The target is a YbaK/aminoacyl-tRNA synthetase-associated domain-containing protein from Aliarcobacter cryaerophilus, and the binder is a nanobody.

Target sequence: MCKFNKIKHKNVITCTEAVIERKISLKQELKTLLLDVNSRIIAVHIRGSDRLKIRNIKKIFKTKNIFFVEKEFLNYVNLDKGRINPWNINFCQYNLICLNIFNNKFMATNNGKFDEGIIFKTDELLKIENIILGKFGENK

Starting nanobody, the first baseline: QVQLQESGGGLVQAGGSLRLSCAVSGIAVSDANMYWYRQAPGKQRELVAIIIPDGDILYADSAKGRFTISRDNTKNTVYLQMDNLKPEDTAVYYCNAQKLIDHYWGQGTQVTVSS

Computed backbone of the complex, before any changes:
């Protein structure tokens, strides 16, 4: 669906490891977080340099019942921390995408593997289904 | 019942300007993500600009520096000011409001830029 530049490297799980191995800044690493919101699985996409602004997610869904998905759920869907990207999470009901991601023309993330990343045009994220744009990341 | 009505389209010479309006009823423009999209013949619909409730704005690369999205909360209206128009800007322009996951579309307004 979109054209990626692939990067082979050592295993990466965290954004700081991705900076080293993919030779990018933390602001260019796309971090995809899976949340359980009232028993619905959603994805939130923020910069690696940011922390999740959970208050704004609570406002959108009008609930305090927001949790990170458990390891058991990731195993069930054949994913793991460090292997979650916007294109391997079709089970998510929504994709919340932070607006400040689009300050970068290109972003990087994993290619569903620990040892392979992708660089993609940021506008490819706008082609993903069920997106909600907003302020979902904040400076650490 | 949410309704969106675009206006302000038309024929304009290259280098000219147009201002599109989107009058909204049934939701407050200050509470929704408000979008302008466009669709040229034979092409996919593409994003032009977004304004979110807190006032932050995103422009597509094709619109940066030439187009300005704004809103008037008292008139419940969203605008797209289009300057330095080019023939490749010729398209039907659509207003869209998003409240949560629900999207509401206007009928579109034709913009034609002659060389």
């Amino acid at each position: 669906m979109c054209k990626f530049n692939k990067i082979k490297h050592k295993n990466v799980i965290t954004c700081t490891e991705a900076v080293i191995e993919r030779k990018i800044s933390l602001k260019q690493e796309l971090k995809t977080l899976l949340l359980d919101v009232n028993s619905r699985i959603i994805a939130v996409h923020i910069r690696g340099s940011d922390r999740l602004k959970i208050r704004n997610i609570k406002k959108i869904f009008k609930t305090k019942n927001i949790f990170f998905v458990e390891k058991e759920f990731l195993n069930y869907v054949n994913l793991d921390k460090g292997r979650i990207n916007p294109w391997n999470i079709n089970f998510c009901q929504y994709n919340l995408i932070c607006l400040n991601i689009f300050n970068n023309k290109f972003m990087a993330t994993n290619n569903g593997k620990f040892d392979e990343g992708i660089i993609f045009k940021t506008d490819e994220l706008l082609k993903i289904e069920n997106i909600i744009l907003g302020k979902f990341g904040e400076n650490k | 019942q949410v309704q969106l009505q675009e206006s302000g389209g038309g024929l304009v010479q290259a280098g000219g300007s147009l201002r599109l309006s989107c009058a909204v009823s049934g939701i407050a423009v200050s509470d929704a993500n408000m979008y302008w999209y466009r669709q040229a013949p034979g092409k996919q619909r593409e994003l032009v600009a977004i304004i979110i409730p807190d006032g932050d704005i995103l422009y597509a690369d094709s619109a940066k520096g030439r187009f300005t999205i704004s809103r008037d909360n008292t008139k419940n209206t969203v605008y797209l000011q289009m300057d330095n128009l080019k023939p490749e800007d010729t398209a039907v322009y659509y207003c869209n409001a998003q409240k949560l996951i629900d999207h509401y579309w206007g009928q579109g307004t034709q913009v034609t830029v002659s060389s």

Every structure and every outcome below is computed, from a model that scores predicted interfaces, and none is measured; residues are numbered sequentially along each chain.

The first variant carries two mutations, D54R in CDR2 and L100I in CDR3. In the baseline, the binder's D54 forms a salt bridge with the target's K135, in a loop, while L100 rests against I60 on a target helix. The variant scores far below the baseline, which is kept. The model finds no placement it trusts, so there are no new contacts to read. A likely contributor is charge: arginine puts a positive group where an acid had faced a lysine. The part played by L100I cannot be separated.

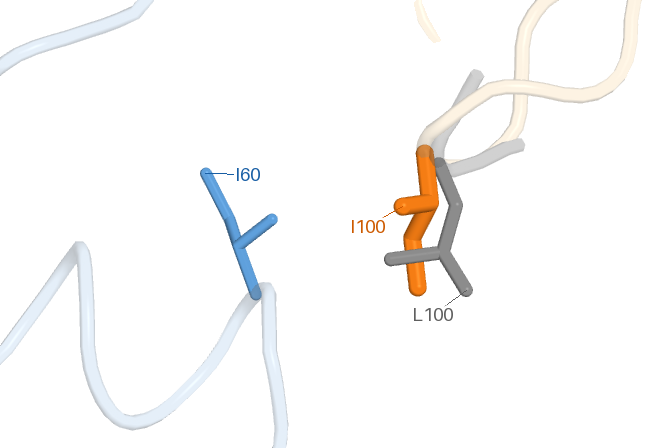
The L100I mutation beside the target's I60, with the old side chain in gray, the new one in orange and the target's residues in blue. Dashes in these pictures mark polar contacts in a single prediction; the text follows the consensus of the predictions, so the two can differ.

The next variant has a single mutation, Q98I, in CDR3. The side chain of Q98 hydrogen-bonds to the backbone of I131, on a strand of the target. With isoleucine there, the variant scores far below the baseline, and the baseline stands. Again the model cannot settle on a pose. Isoleucine's side chain cannot hydrogen-bond, so the loss of that bond is a plausible reason.

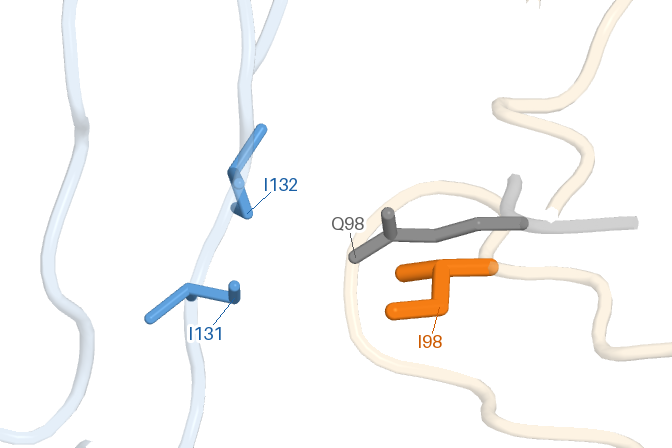
The Q98I mutation near the target's I131 and I132.

Y35T, in CDR1, is now paired with L100I. Y35 makes only slight contact with the target's L133 in this baseline, and L100 again lies against I60. This variant scores below the baseline, though not by the widest margin, and is set aside. No dependable pose comes with it. Threonine is much smaller than tyrosine and has no aromatic ring, which may matter, but the pair was tested together and the contacts do not say which mutation costs more.

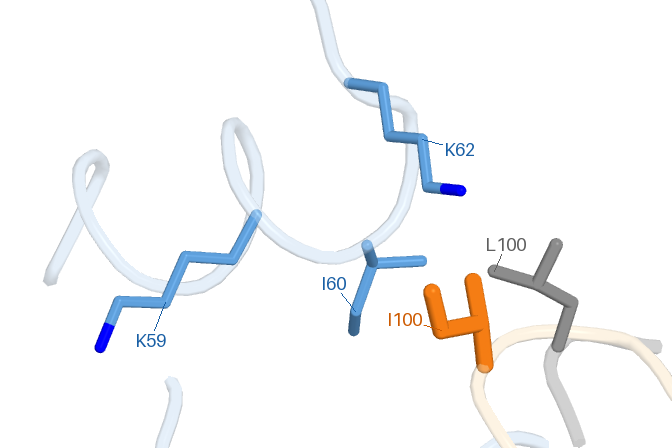
The L100I mutation with the target's K59, I60 and K62.

D54N and I101P come next. D54 holds its salt bridge to the target's K135, and I101, in CDR3, sits against Y94 in a target loop. The variant lands far below the baseline, which does not change. The model gives no reliable placement. Asparagine is close to aspartate in size but carries no charge, so it cannot keep the salt bridge; proline, for its part, stiffens the backbone of a loop. Either could be responsible.

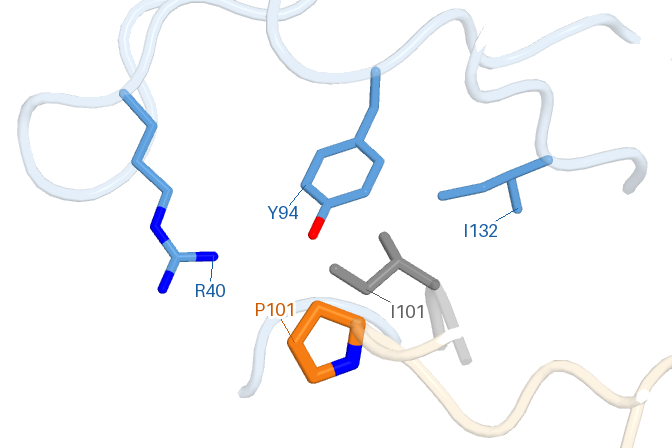
The I101P mutation with the target's R40, Y94 and I132.

I101A changes the same CDR3 position alone, trimming the side chain that sits against the target's Y94. This variant scores far above the baseline and becomes the new one. The binder shifts in its predicted pose. A101 now shares a backbone-to-backbone hydrogen bond with I60 and touches F61 as well as Y94. Elsewhere, the side chain of Y35 gains a hydrogen bond to the backbone of L133, and D61, a framework residue, bonds through its own backbone to D123 on a helix. Q98 loses its bond to I131, and I52 its contact with G134. The likely reason is size: a smaller side chain may let the loop come closer to the target.

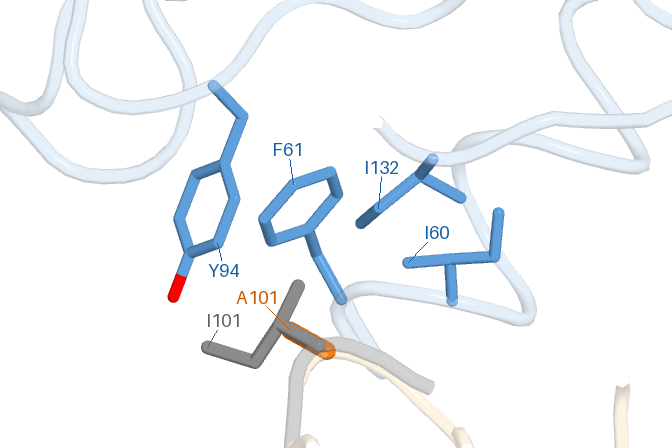
The I101A mutation, with the old binder laid onto the new pose, near the target's I60, F61, Y94 and I132.

On this new baseline, L58Y in CDR2 is combined with Q98V. L58 nestles against L99 and F102, two greasy residues of a target helix, and Q98 now lies against I132 on a strand. The variant scores far below the baseline, so nothing is carried over. No trustworthy pose emerges. Tyrosine is larger than leucine and brings a polar hydroxyl to a greasy contact, which may be part of the trouble, but Q98V could contribute as much.

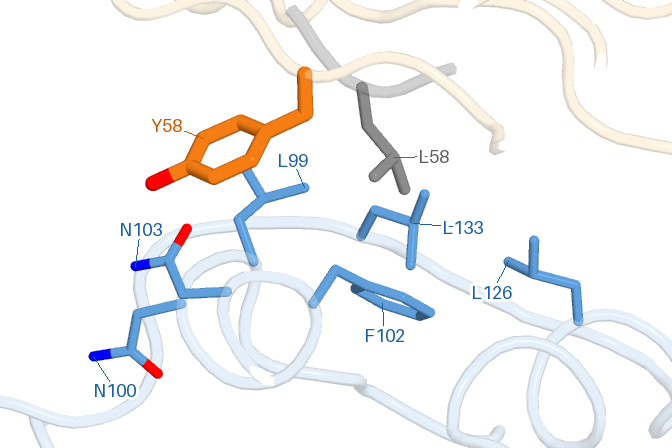
The L58Y mutation with the target's L99, N100, F102, N103, L126 and L133.

I52T and L100M follow. I52, in CDR2, touches the target's L99 and the side chain of K135, while L100 reaches I60 and K62. The result is far below the baseline, which remains in place. M100 keeps both of its predecessor's contacts, whereas T52 is left with only a faint touch on L99. The contacts therefore point toward I52T, since threonine is smaller and more polar than isoleucine, although the two mutations were not tested apart.

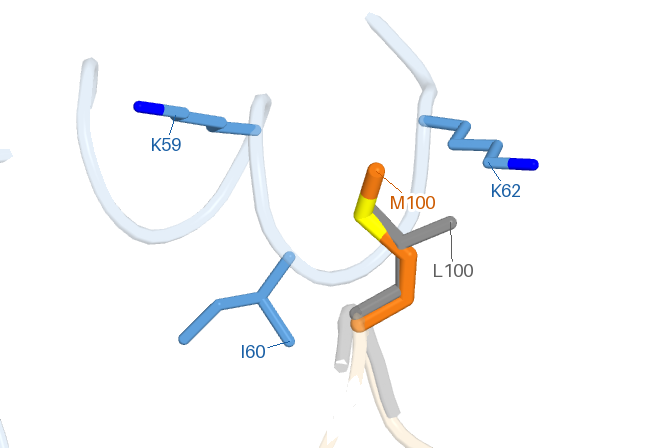
The L100M mutation with the target's K59, I60 and K62.

L100M returns, this time with Y35L. In the baseline, Y35 both lies against L133 and hydrogen-bonds through its side chain to that residue's backbone; L100 touches I60 and K62. The variant scores below the baseline and is not kept. L35 has little contact with L133, and M100 retains only I60. The pose moves: D56 gains contact with K135, but I50 loses L133, L58 loses L99, and D61 loses its backbone bond to D123. Leucine has no hydroxyl to replace the lost hydrogen bond, which probably accounts for some of the drop.

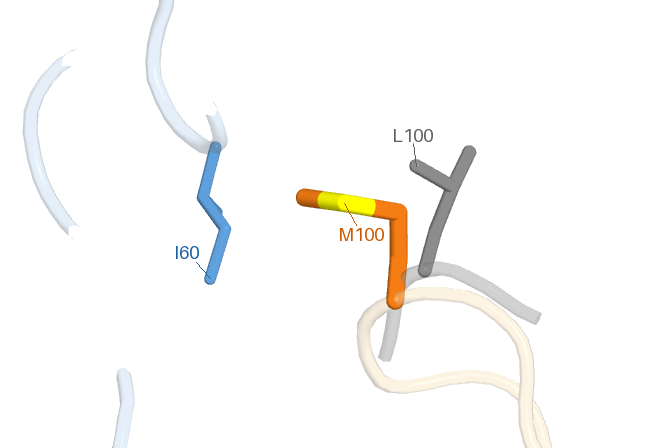
The L100M mutation, with the old binder laid onto the new pose, near the target's I60.

L58Y is tried again, now beside H103P in CDR3. L58 occupies the greasy patch of L99 and F102, and the side chain of H103 hydrogen-bonds to the backbone of I131. The variant scores far below the baseline, which is retained. The model cannot place it with confidence. Proline's side chain cannot form the bond that histidine made, so that loss is one candidate; the bulkier, more polar residue at 58 is another.

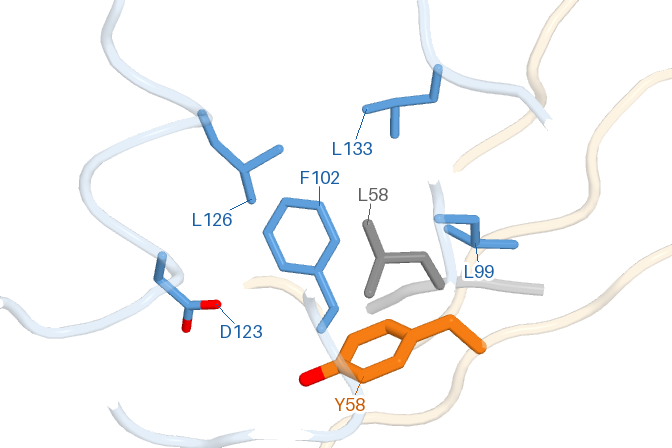
The L58Y mutation with the target's L99, F102, D123, L126 and L133.

Two CDR2 mutations come together here, D56P and L58K. D56 makes a salt bridge with the target's K135, and L58 lies against L99 and F102. This variant too falls far below the baseline, and the baseline holds. P56 has no lasting contact with the target. K58 still touches F102 and finds a salt bridge with D123, but L99 is lost, and so are Y35's bond to L133 and D61's contacts with D123. The new charge pair evidently does not make up for what goes missing, perhaps because proline cannot replace the salt bridge to K135.

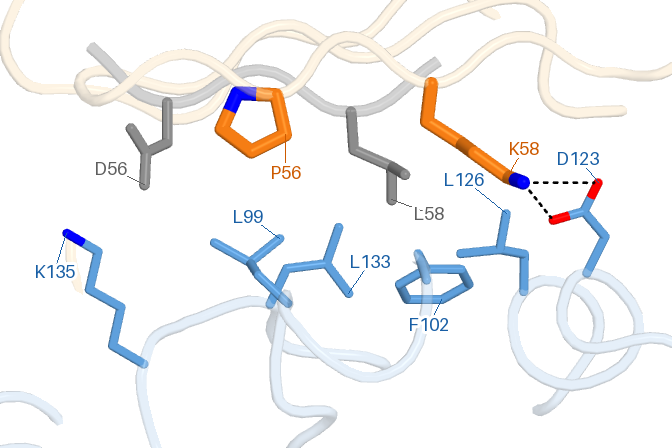
The L58K and D56P mutations with the target's L99, F102, D123, L126, L133 and K135.

D56S, a milder change at that position, is joined by L100I. The starting contacts are D56's salt bridge with K135 and L100's packing against I60 and K62. The variant scores far below the baseline and is dropped. S56 still reaches K135, through a hydrogen bond, and I100 touches I60 and F61. However, Y35 loses its bond to L133, and A101 loses both its backbone bond to I60 and its contact with F61. An uncharged serine should hold a lysine less firmly than aspartate does, but the damage around A101 could as easily come from its neighbor, I100.

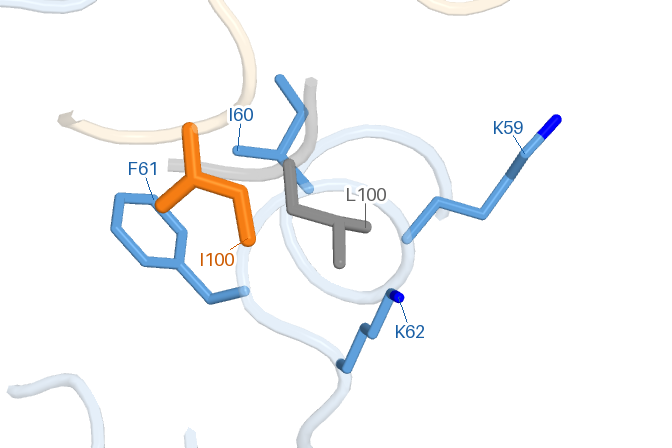
The L100I mutation with the target's K59, I60, F61 and K62.

The next variant combines L58I with A101T. L58 sits on L99 and F102; A101 has its backbone bond to I60 and its contacts with F61 and Y94. It scores far below the baseline, which stays. No pose can be relied on. Threonine is larger than alanine and may crowd a spot where a small residue fits, but this pair alone cannot show whether position 101 or position 58 is to blame.

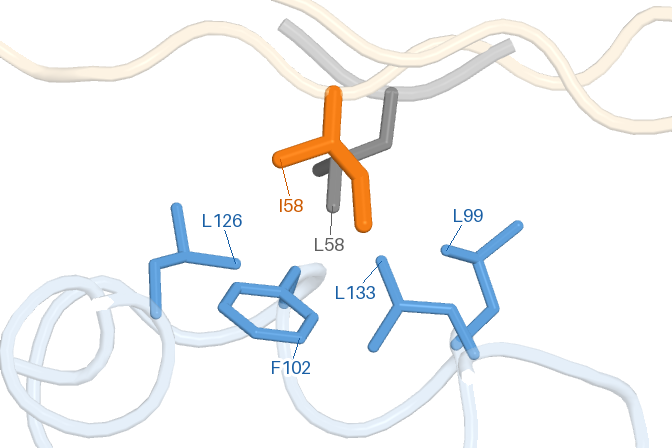
The L58I mutation, from the variant that also carries A101T, with the target's L99, F102, L126 and L133.

L58I is then tested by itself, replacing the leucine that rests against L99 and F102. The variant scores below the baseline, by less than the pair with A101T did, and is not adopted. I58 keeps the same two contacts, so the listed contacts do not explain the drop. Isoleucine is the same size as leucine but branches closer to the backbone, and that difference in shape may fit the patch less well.

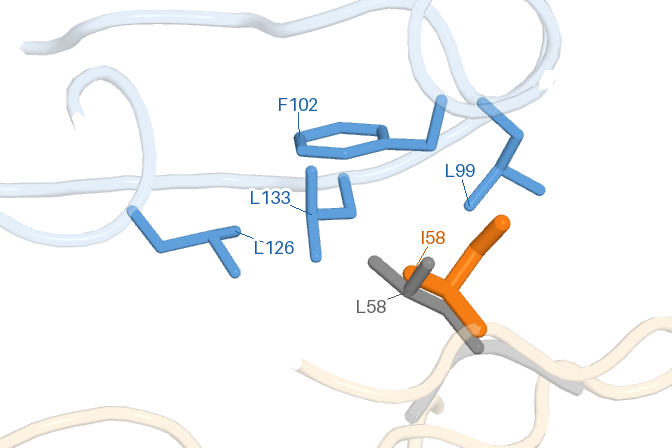
The L58I mutation on its own with the target's L99, F102, L126 and L133.

I52L is now paired with L100G. I52 touches L99 and K135, and L100 touches I60 and K62. The variant scores above the baseline and replaces it, so both mutations are carried forward. L52 keeps both of the old contacts, while G100 does little more than graze I60 and I132. Losing a greasy side chain without a predicted penalty suggests that L100's contacts were worth little, or that a slimmer loop suits the site. Which mutation brings the gain remains open.

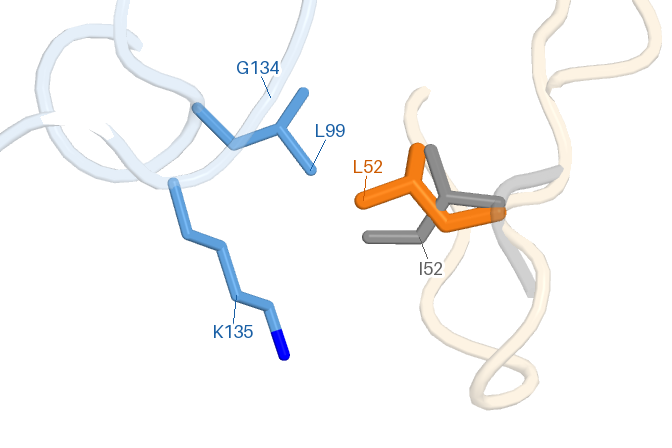
The I52L mutation with the target's L99, G134 and K135.

Y35W is a single mutation in CDR1. Y35 lies against L133 and hydrogen-bonds to its backbone. The variant scores far below the baseline, which is unchanged. There is no pose to trust. Tryptophan is aromatic too, but it is bulkier and lacks tyrosine's hydroxyl, so aromatic character alone seems not to be enough here.

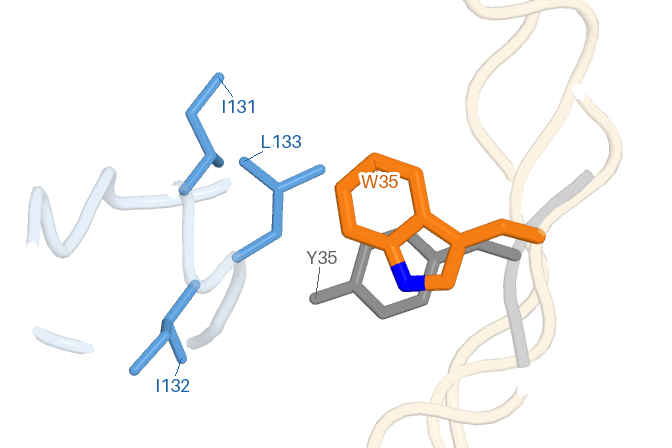
The Y35W mutation with the target's I131, I132 and L133.

I50V, in CDR2, comes with H103F, in CDR3. I50 rests against L133, and the side chain of H103 hydrogen-bonds to the backbone of I131. This variant scores above the baseline and takes its place. V50 keeps its contact with L133. F103 gives up the hydrogen bond but spreads over Y94, N130, I131 and I132. In addition, Y35 gains a bond to the backbone of I131, L47 a backbone-to-backbone bond with L126, and L58 a contact with L133. Phenylalanine's large greasy ring suits these mostly greasy neighbors, a likely source of the gain, though I50V has not been isolated.

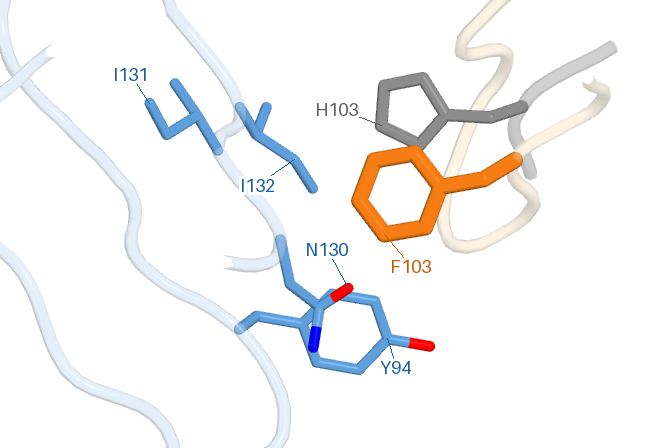
The H103F mutation with the target's Y94, N130, I131 and I132.

L58V and Q98Y are made together on this baseline. L58 now touches L99, F102 and L133, and Q98 lies against I132. The variant scores far below the baseline, which stands. The model offers no firm pose. Valine is shorter than leucine and may fill the patch less fully, while tyrosine is a much bulkier neighbor for I132 than glutamine; the two effects cannot be told apart.

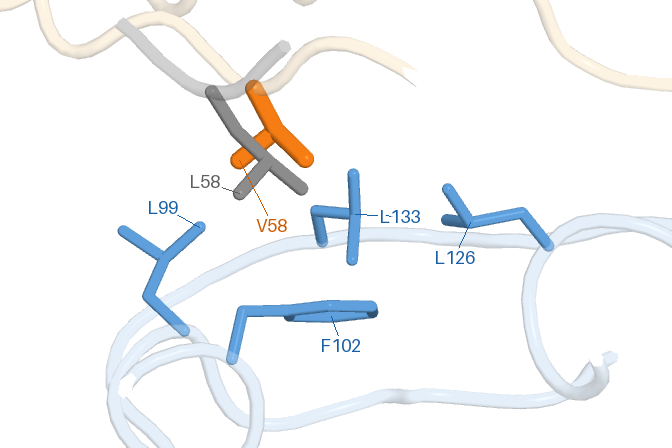
The L58V mutation with the target's L99, F102, L126 and L133.

The best design overall is therefore the baseline set by I50V and H103F, which also carries I101A, I52L and L100G. It is predicted to score far above the starting nanobody.

Final design: QVQLQESGGGLVQAGGSLRLSCAVSGIAVSDANMYWYRQAPGKQRELVAVILPDGDILYADSAKGRFTISRDNTKNTVYLQMDNLKPEDTAVYYCNAQKGADFYWGQGTQVTVSS

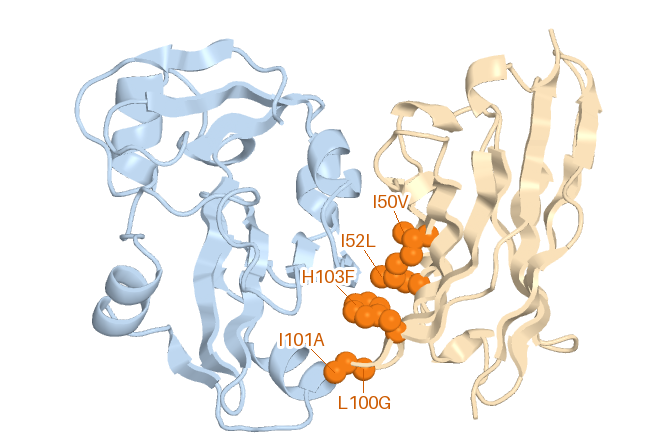
The whole final complex, with the target in pale blue, the binder in pale orange and the side chains that differ from the start as orange spheres.

What the predictions favor is a binder that lays greasy side chains along the target's strand from I131 to L133 and its helix around L99 and F102, with acids facing K135. Position 58 wants leucine: isoleucine alone scores lower, and tyrosine, lysine and valine all sit in variants that fall far below, though each had a partner. Position 35 wants tyrosine, which combines a ring with a hydroxyl; tryptophan alone fails badly in the model, and threonine and leucine appear only in lower-scoring pairs. Position 101 wants a small residue, with alanine clearly favored over isoleucine, and proline and threonine doubtful. Position 98 is best left as glutamine, since isoleucine alone scores far lower, and valine and tyrosine do no better in pairs. At 54 and 56, keep the aspartates that pair with K135; no replacement tried there helps, although all came with second mutations. Position 52 seems to need a greasy residue such as isoleucine or leucine rather than threonine, and 50 accepts valine. A large aromatic at 103 looks promising, and glycine at 100 is tolerated, but both arrived in pairs, so their separate worth is unproven. Above all, avoid putting positive charge opposite K135 or polar or ill-fitting side chains against the greasy helix.